Scientist: The target is a glutaredoxin, a small redox protein, from a Rickettsiales bacterium. The site spans exposed loops, a strand and part of a helix.

Target sequence: MKKISIFTSLICPYCTTAKKVLVEQGHDYREIIVDGDQNSKNIMIKKSGGRKTVPQIFIDDFHIGGCEDLINAVNTGFFDKKINEK

Starting minibinder, 94 residues: SEGLIRFYEALVEGTEEPYVLAVAILGVGRQAEEAEDAGDVRALRLAIKVFRKARRKGRRLYKKDPVNREELRKILHVIRNDLRETRKMLRAVQ

Backbone model:
């Protein structure tokens, strides 16, 4: 069973949009708020291969990307492919 | 850093809106990072004071604003992180 994570900030319109997309697709997710939390921000940067901005969305350890990347992945069927892989 | 932190303190004291509280605590956090880089003990102490005020405000709003309770829970979570990290900054520059 694959797990979805999203790294966010308190004031982040793109984070709000990304969470709405996940909910609309019927997905649960774990939200990791990076404000005041340098360790979580460092984890996000490492897991994303250097991305310093929010949001960043992952399926387990696979990096989907930011908000635009999530929307593209959903619209092309790539997101469903990744979440349903063995 | 002290001047901007006092500006955010006034926002914390005057607001009943979770969004304004969130803006203020993020602003104080940025100023605390600048204060650490500058070795500014007074600004770091002020930041801690303002985070404590923000925590009291956030707890009060959490009790009386059930519509925004989830948002306020996240704000309170961030304030806890800010207090822990800013106290660590203060120890490092003293």
């Amino acid at each position: 069973m694959k797990k979805i994570s999203i790294f966010t900030s308190l004031i982040c319109p793109y984070c709000t949009t990304a969470k709405k997309v996940l909910v609309e697709q019927g997905h649960d997710y774990r939200e990791i708020i990076v404000d005041g939390d340098q360790n979580s921000k460092n984890i996000m940067i490492k897991k994303s291969g250097g991305r310093k901005t929010v949001p960043q969305i992952f399926i387990d350890d696979f990096h989907i990307g930011g908000c635009e990347d999530l929307i593209n992945a959903v619209n092309t069927g790539f997101f469903d492919k990744k979440i349903n892989e063995k | 850093s002290e001047g901007l932190i006092r500006f955010y303190e006034a926002l914390v004291e005057g607001t009943e809106e979770p969004y304004v509280l969130a803006v203020a605590i993020l602003g104080v956090g940025r100023q605390a990072e600048e204060a650490e880089d500058a070795g500014d003990v007074r600004a770091l102490r002020l930041a801690i004071k303002v985070f404590r005020k923000a925590r009291r405000k956030g707890r009060r709003l959490y009790k009386k604003d059930p519509v925004n309770r989830e948002e306020l829970r996240k704000i309170l979570h961030v304030i806890r992180n800010d207090l822990r990290e800013t106290r660590k900054m203060l120890r490092a520059v003293q």

How do they meet?

Colleague: The binder's second and fourth helices cover the target's Leu10, Ile11, Ile33, Asp35 and Gly36, with its Lys19, Glu31 and Asp37 also at the site. The structures are computed rather than measured, as is every verdict on whether a mutation helps, harms or leaves binding alone.

Scientist: Take the binder mutations p.Val23Ile + p.His77Tyr. Val23 rests on the target's Ile11, while His77 has no lasting contact.

Colleague: The mutant ranks about level with the start, which we keep. Ile23 still meets Ile11, and Tyr77 only grazes the target's Ile33 and Asp37, apparently adding little.

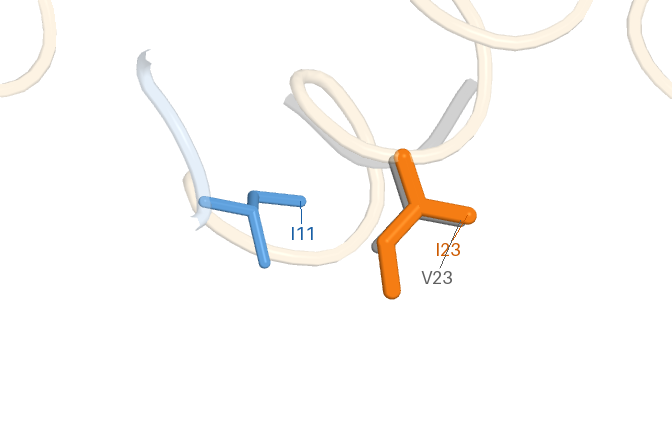
p.Val23Ile beside the target's Ile11, with the old side chain gray, the new one orange and target residues blue. Throughout, dashed lines are the polar contacts of just the one model drawn; the text follows the consensus of the predictions, so the two can differ.

Scientist: What about p.Lys74Pro + p.Asn81Thr? Lys74 forms a salt bridge with the target's Glu31 and lies against its Ile33, near the like charge of its Lys19. Asn81 rests on the target's Gly36.

Colleague: It ranks lower, with no reliable placement on the target. Proline cannot form that bridge and tends to disrupt helices, though Thr81 may contribute too.

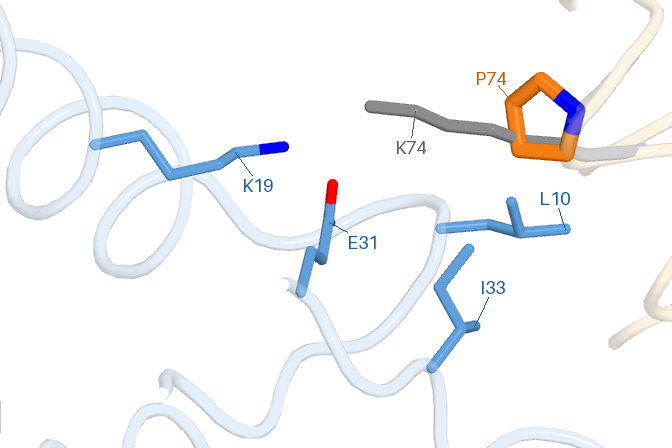
p.Lys74Pro with the target's Leu10, Lys19, Glu31 and Ile33.

Scientist: And p.His77Tyr + p.Asp82Met? His77 makes no regular contact, and Asp82 just brushes the target's Gly36.

Colleague: This comes out far ahead in the prediction and becomes the best design so far. Met82 lies against the target's Asp35 and Gly36, while Tyr77 again skims its Ile33 and Asp37. Trading a negative charge for a nonpolar chain beside an acidic loop plausibly helps, although neither mutation appears alone.

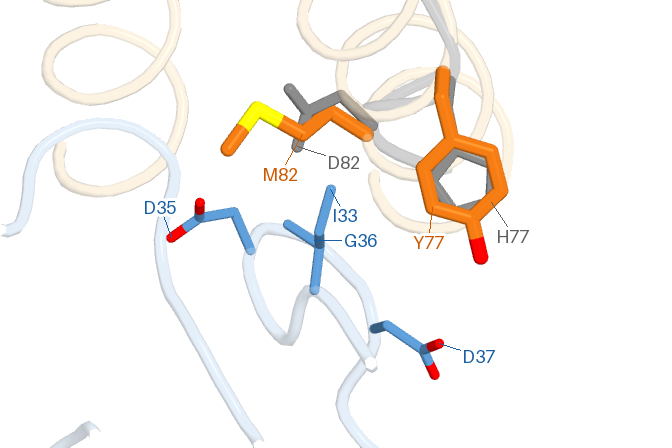
p.His77Tyr + p.Asp82Met with the target's Ile33, Asp35, Gly36 and Asp37.

Scientist: From there, p.Tyr19Arg + p.Lys74Tyr? The binder's Tyr19 covers the target's Ile11, and Lys74 pairs with the target's Glu31 beside its Ile33.

Colleague: That ranks far lower. Arg19 hardly reaches Ile11, and Tyr74 keeps the Ile33 contact but loses the salt bridge. Either loss could matter.

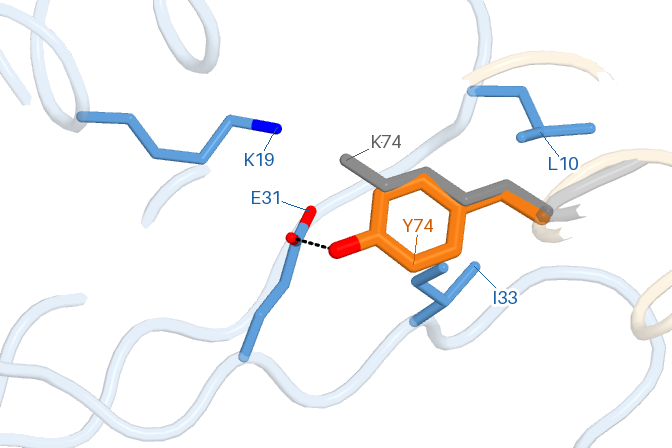
p.Lys74Tyr with the target's Leu10, Lys19, Glu31 and Ile33.

Scientist: How about p.Leu26Asn + p.Val78Ile? Leu26 touches the target's Ile11 and Asp35, and Val78 its Leu10 and Asp35.

Colleague: The mutant falls far behind in the prediction, and its position on the target is uncertain. Polar asparagine may suit Ile11 poorly, and isoleucine may crowd the space valine fills.

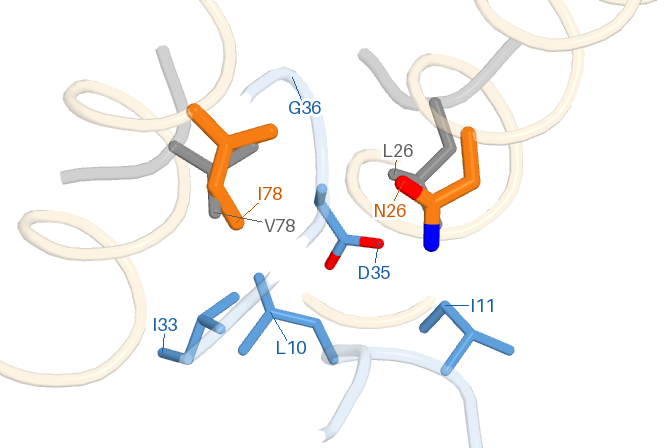
p.Leu26Asn + p.Val78Ile with the target's Leu10, Ile11, Ile33, Asp35 and Gly36.

Scientist: Consider p.Leu26Phe + p.Asn81Leu, replacing residues that meet the target's Ile11 and Asp35, and its Gly36, respectively.

Colleague: It ranks much lower, without a trustworthy arrangement to inspect. Both replacements are hydrophobic, so nonpolar character alone seems insufficient; shape may matter too.

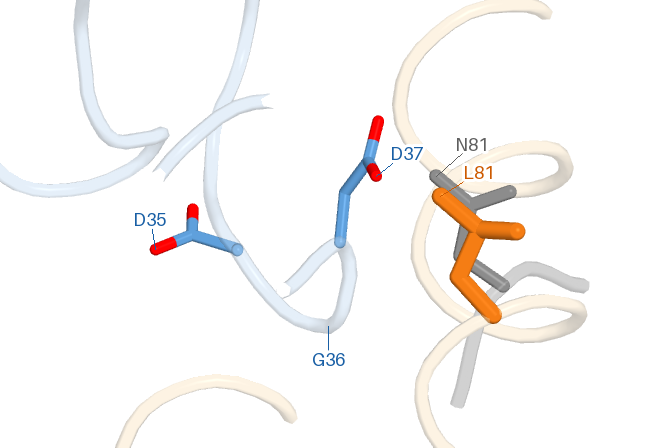
p.Asn81Leu with the target's Asp35, Gly36 and Asp37.

Scientist: What of p.Leu26Tyr + p.Met82Leu? Both old residues touch the target's Asp35, with Leu26 also on its Ile11 and Met82 on its Gly36.

Colleague: The prediction puts it far behind. Tyr26 keeps Ile11 and Leu82 keeps Gly36, but neither holds Asp35. The binder's Tyr19 and Ala22 also lose Ile11, suggesting that the new shapes shift the helix.

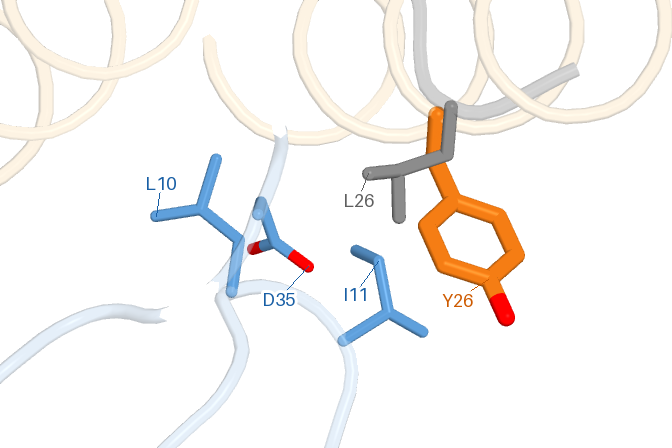
p.Leu26Tyr with the target's Leu10, Ile11 and Asp35.

Scientist: And p.Ile25Ala + p.Ile75Leu? Ile25 grazes the target's Leu10, while Ile75 sits against it.

Colleague: This ranks lower. Ala25 loses touch and Leu75 only skims Leu10, so that hydrophobic side chain is probably less well covered.

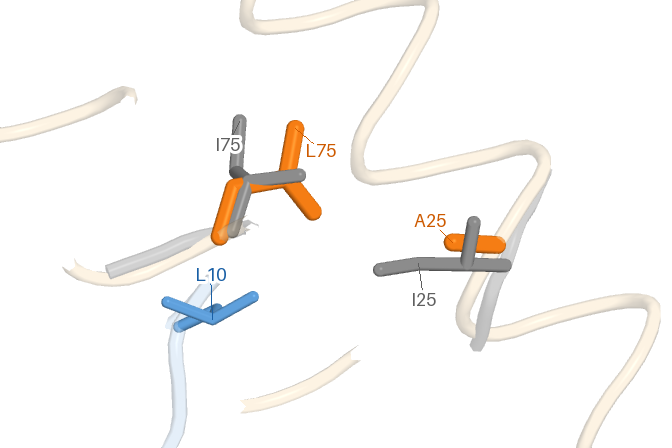
p.Ile25Ala + p.Ile75Leu around the target's Leu10.

Scientist: Take p.Leu26Arg + p.Glu85Asp. Leu26 spans the target's Ile11 and Asp35, and Glu85 brushes its Gly36.

Colleague: It comes out far behind in the prediction. Arg26 keeps Ile11 and even forms a salt bridge with Asp35, while Asp85 skims the target's Gly36, Asp37 and Gln38. The bridge may not repay losing leucine's fit, or Asp85 may be unwelcome near Asp37.

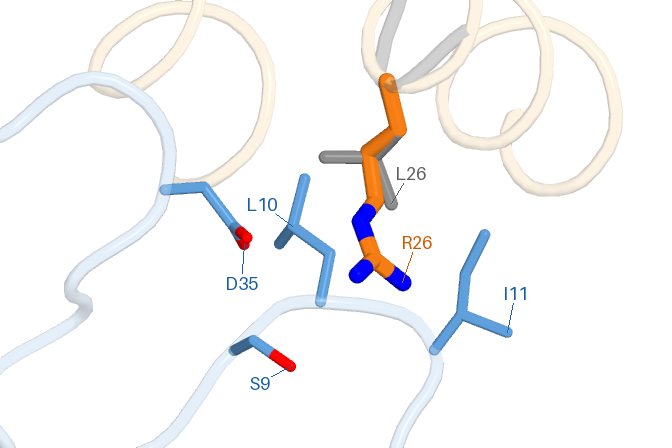
p.Leu26Arg with the target's Ser9, Leu10, Ile11 and Asp35.

Scientist: What happens with p.Tyr77Phe + p.Val78Asn? Tyr77 lightly touches the target's Ile33 and Asp37; Val78 nestles against its Leu10 and Asp35.

Colleague: The mutant ranks far lower and has no dependable docking position. A polar amide beside Leu10 is a plausible cause, though losing the tyrosine hydroxyl could also count.

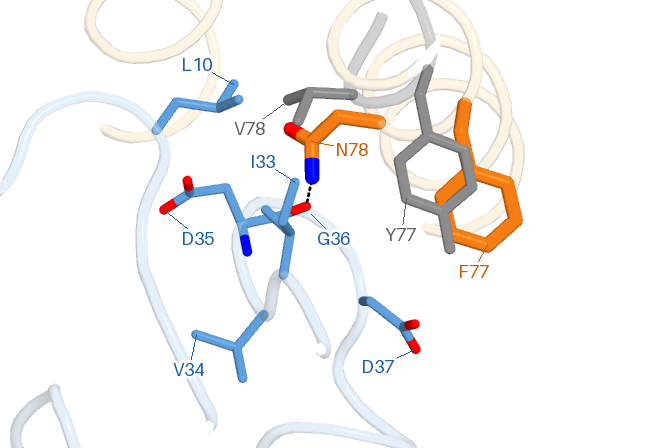
p.Tyr77Phe + p.Val78Asn with the target's Leu10, Ile33, Val34, Asp35, Gly36 and Asp37.

Scientist: And p.Val78Leu + p.Asn81His? Val78 meets the target's Leu10 and Asp35, and Asn81 its Gly36.

Colleague: Much lower in rank, with the binding geometry unresolved. Both replacements are larger and may not fit so close to the target's loop.

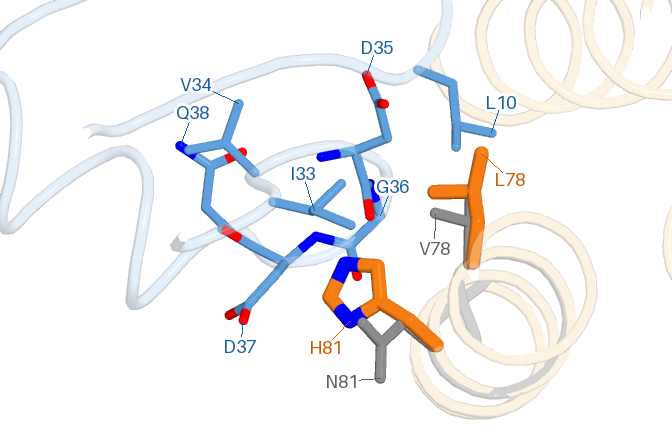
p.Val78Leu + p.Asn81His laid onto the earlier design's pose, with the target's Leu10 and its stretch from Ile33 to Gln38.

Scientist: How does p.Tyr19Met + p.Glu85Asp fare? Tyr19 lies over the target's Ile11, and Glu85 grazes its Gly36.

Colleague: It ranks far lower. Met19 still meets Ile11, and Asp85 again brushes the target's Gly36, Asp37 and Gln38. These contacts don't explain so large a drop.

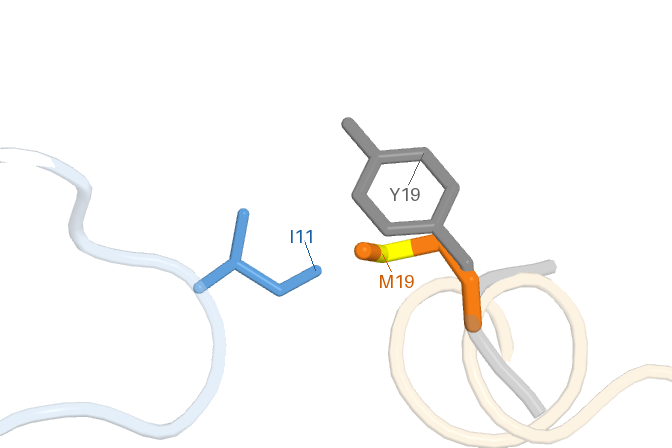
p.Tyr19Met beside the target's Ile11.

Scientist: What about p.Glu16Asp + p.Glu71Phe? Neither Glu16, in a loop, nor Glu71, in the fourth helix, stays in contact with the target.

Colleague: This comes out ahead in the prediction and is now the best design so far. Phe71 settles against the target's Leu10, while Asp16 remains clear of the interface. The added hydrophobic cover is the likely reason, though the two mutations aren't separated.

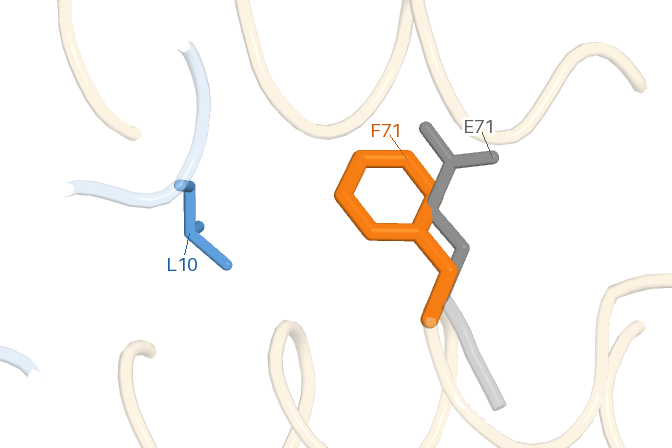
p.Glu71Phe beside the target's Leu10.

Scientist: On that background, p.Leu26His + p.Asn81Pro? Leu26 now touches the target's Leu10, Ile11 and Asp35, and Asn81 its Gly36.

Colleague: The mutant ranks far lower and cannot be placed with confidence. Histidine brings a polar ring to a largely hydrophobic spot, and proline may distort the fourth helix.

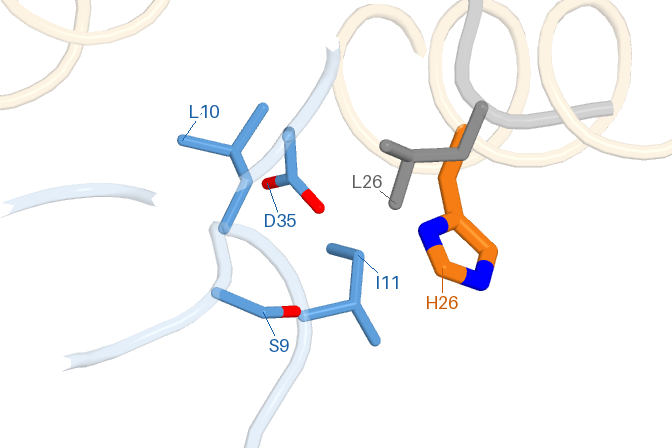
p.Leu26His with the target's Ser9, Leu10, Ile11 and Asp35.

Scientist: Consider p.Ala22Arg + p.Lys74Arg. Ala22 sits against the target's Ile11, and Lys74 bridges to its Glu31 alongside its Ile33.

Colleague: It lands far behind in the prediction, with no convincing bound arrangement. Arginine may be too large for alanine's space. Arg74 preserves the charge, but this pairing can't show whether it is tolerated.

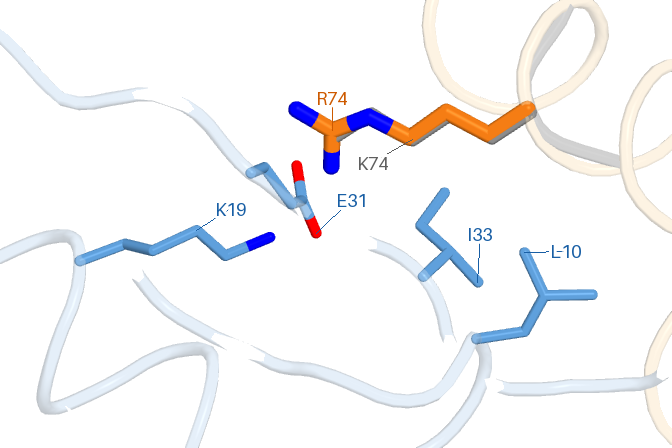
p.Lys74Arg laid onto the earlier design's pose, with the target's Leu10, Lys19, Glu31 and Ile33.

Scientist: And p.Val41Ile + p.Met82Phe? Val41, in the third helix, has no lasting target contact; Met82 covers the target's Asp35 and Gly36.

Colleague: It ranks higher, becoming the best design so far. Ile41 stays off the target, and Phe82 covers the same residues as methionine. The binder's Asn81 gains a hydrogen bond to the backbone of Asp35, while its Leu26 loses the target's Leu10. A flat ring may suit the exposed backbone at glycine, though Ile41 could contribute indirectly.

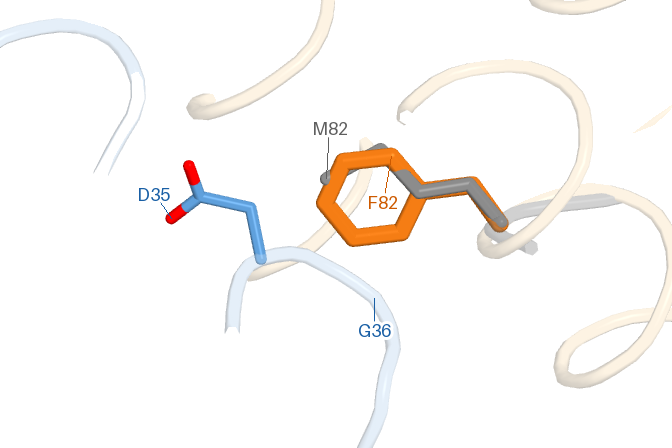
p.Met82Phe with the target's Asp35 and Gly36.

Scientist: From that design, p.Ala22Ile + p.Glu33Thr? Ala22 touches the target's Ile11, and the binder's Glu33 has no regular partner on the target.

Colleague: This ranks lower. Thr33 finds no partner either. Ile22 reaches the target's Leu10 as well as Ile11, and the binder's Lys74 gains Leu10, but its Val23 loses Ile11 and its Ile75 loses Leu10. The added bulk seems to displace existing contacts.

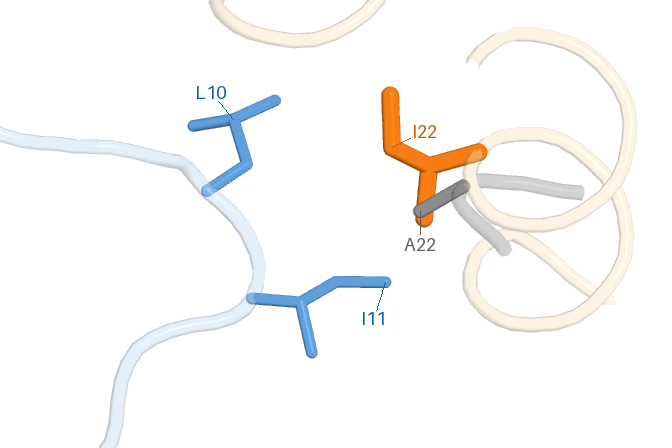
p.Ala22Ile with the target's Leu10 and Ile11.

Scientist: What of p.Ile75Thr + p.Phe82Lys? Ile75 rests against the target's Leu10, and Phe82 against its Asp35 and Gly36.

Colleague: That comes out far behind in the prediction. Thr75 still meets Leu10, and the binder's Glu85 settles onto Gly36, but Lys82 keeps only Gly36 and forms no salt bridge. Both replacements give up hydrophobic surface, which probably costs the design.

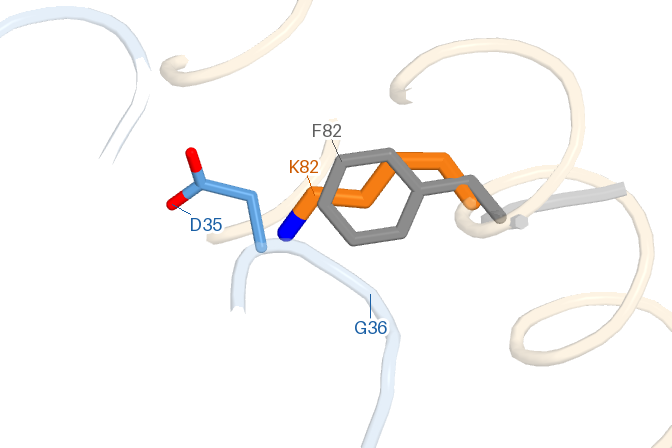
p.Phe82Lys with the target's Asp35 and Gly36.

Scientist: Which design is best overall?

Colleague: The one carrying p.Glu16Asp + p.Val41Ile + p.Glu71Phe + p.His77Tyr + p.Asp82Phe. It ranks far higher than the start and has a confidently predicted interface, in which Tyr77 now lies against the target's Ile33.

Final sequence: SEGLIRFYEALVEGTDEPYVLAVAILGVGRQAEEAEDAGDIRALRLAIKVFRKARRKGRRLYKKDPVNREFLRKILYVIRNFLRETRKMLRAVQ

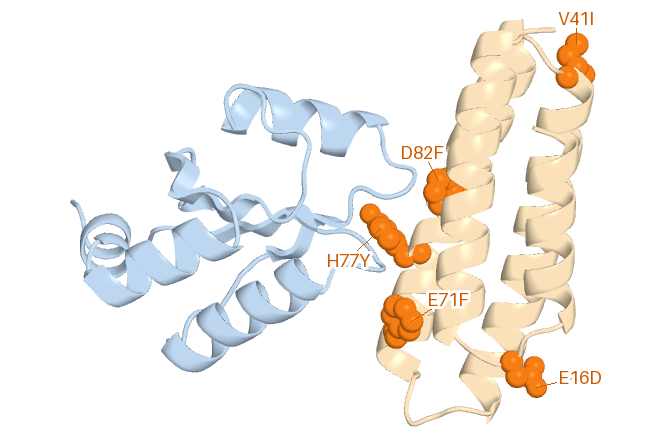
The whole final complex, with the target pale blue, the binder pale orange and side chains that differ from the start as orange spheres.

Scientist: So what does this target want from a binder?

Colleague: The predictions favor closely fitted hydrophobic cover for its Leu10 and Ile11. The binder's Phe71, Ile75 and Val78 surround Leu10, while Tyr19, a small Ala22, Val23 and Leu26 meet Ile11. Along the target's strand, they favor the binder's Lys74 pairing with Glu31, and Tyr77 beside Ile33. At the target's Asp35 and Gly36, they favor Asn81 for its backbone hydrogen bond and methionine or, in the best design, phenylalanine at binder position 82.

Because the mutations come in pairs, individual preferences remain inferences. Still, every mutant replacing the binder's Leu26, Lys74, Val78 or Asn81 ranks lower. The predictions also argue against bulk at binder position 22, proline in the fourth helix, and trading fitted nonpolar side chains for polar or charged ones, even when a salt bridge results.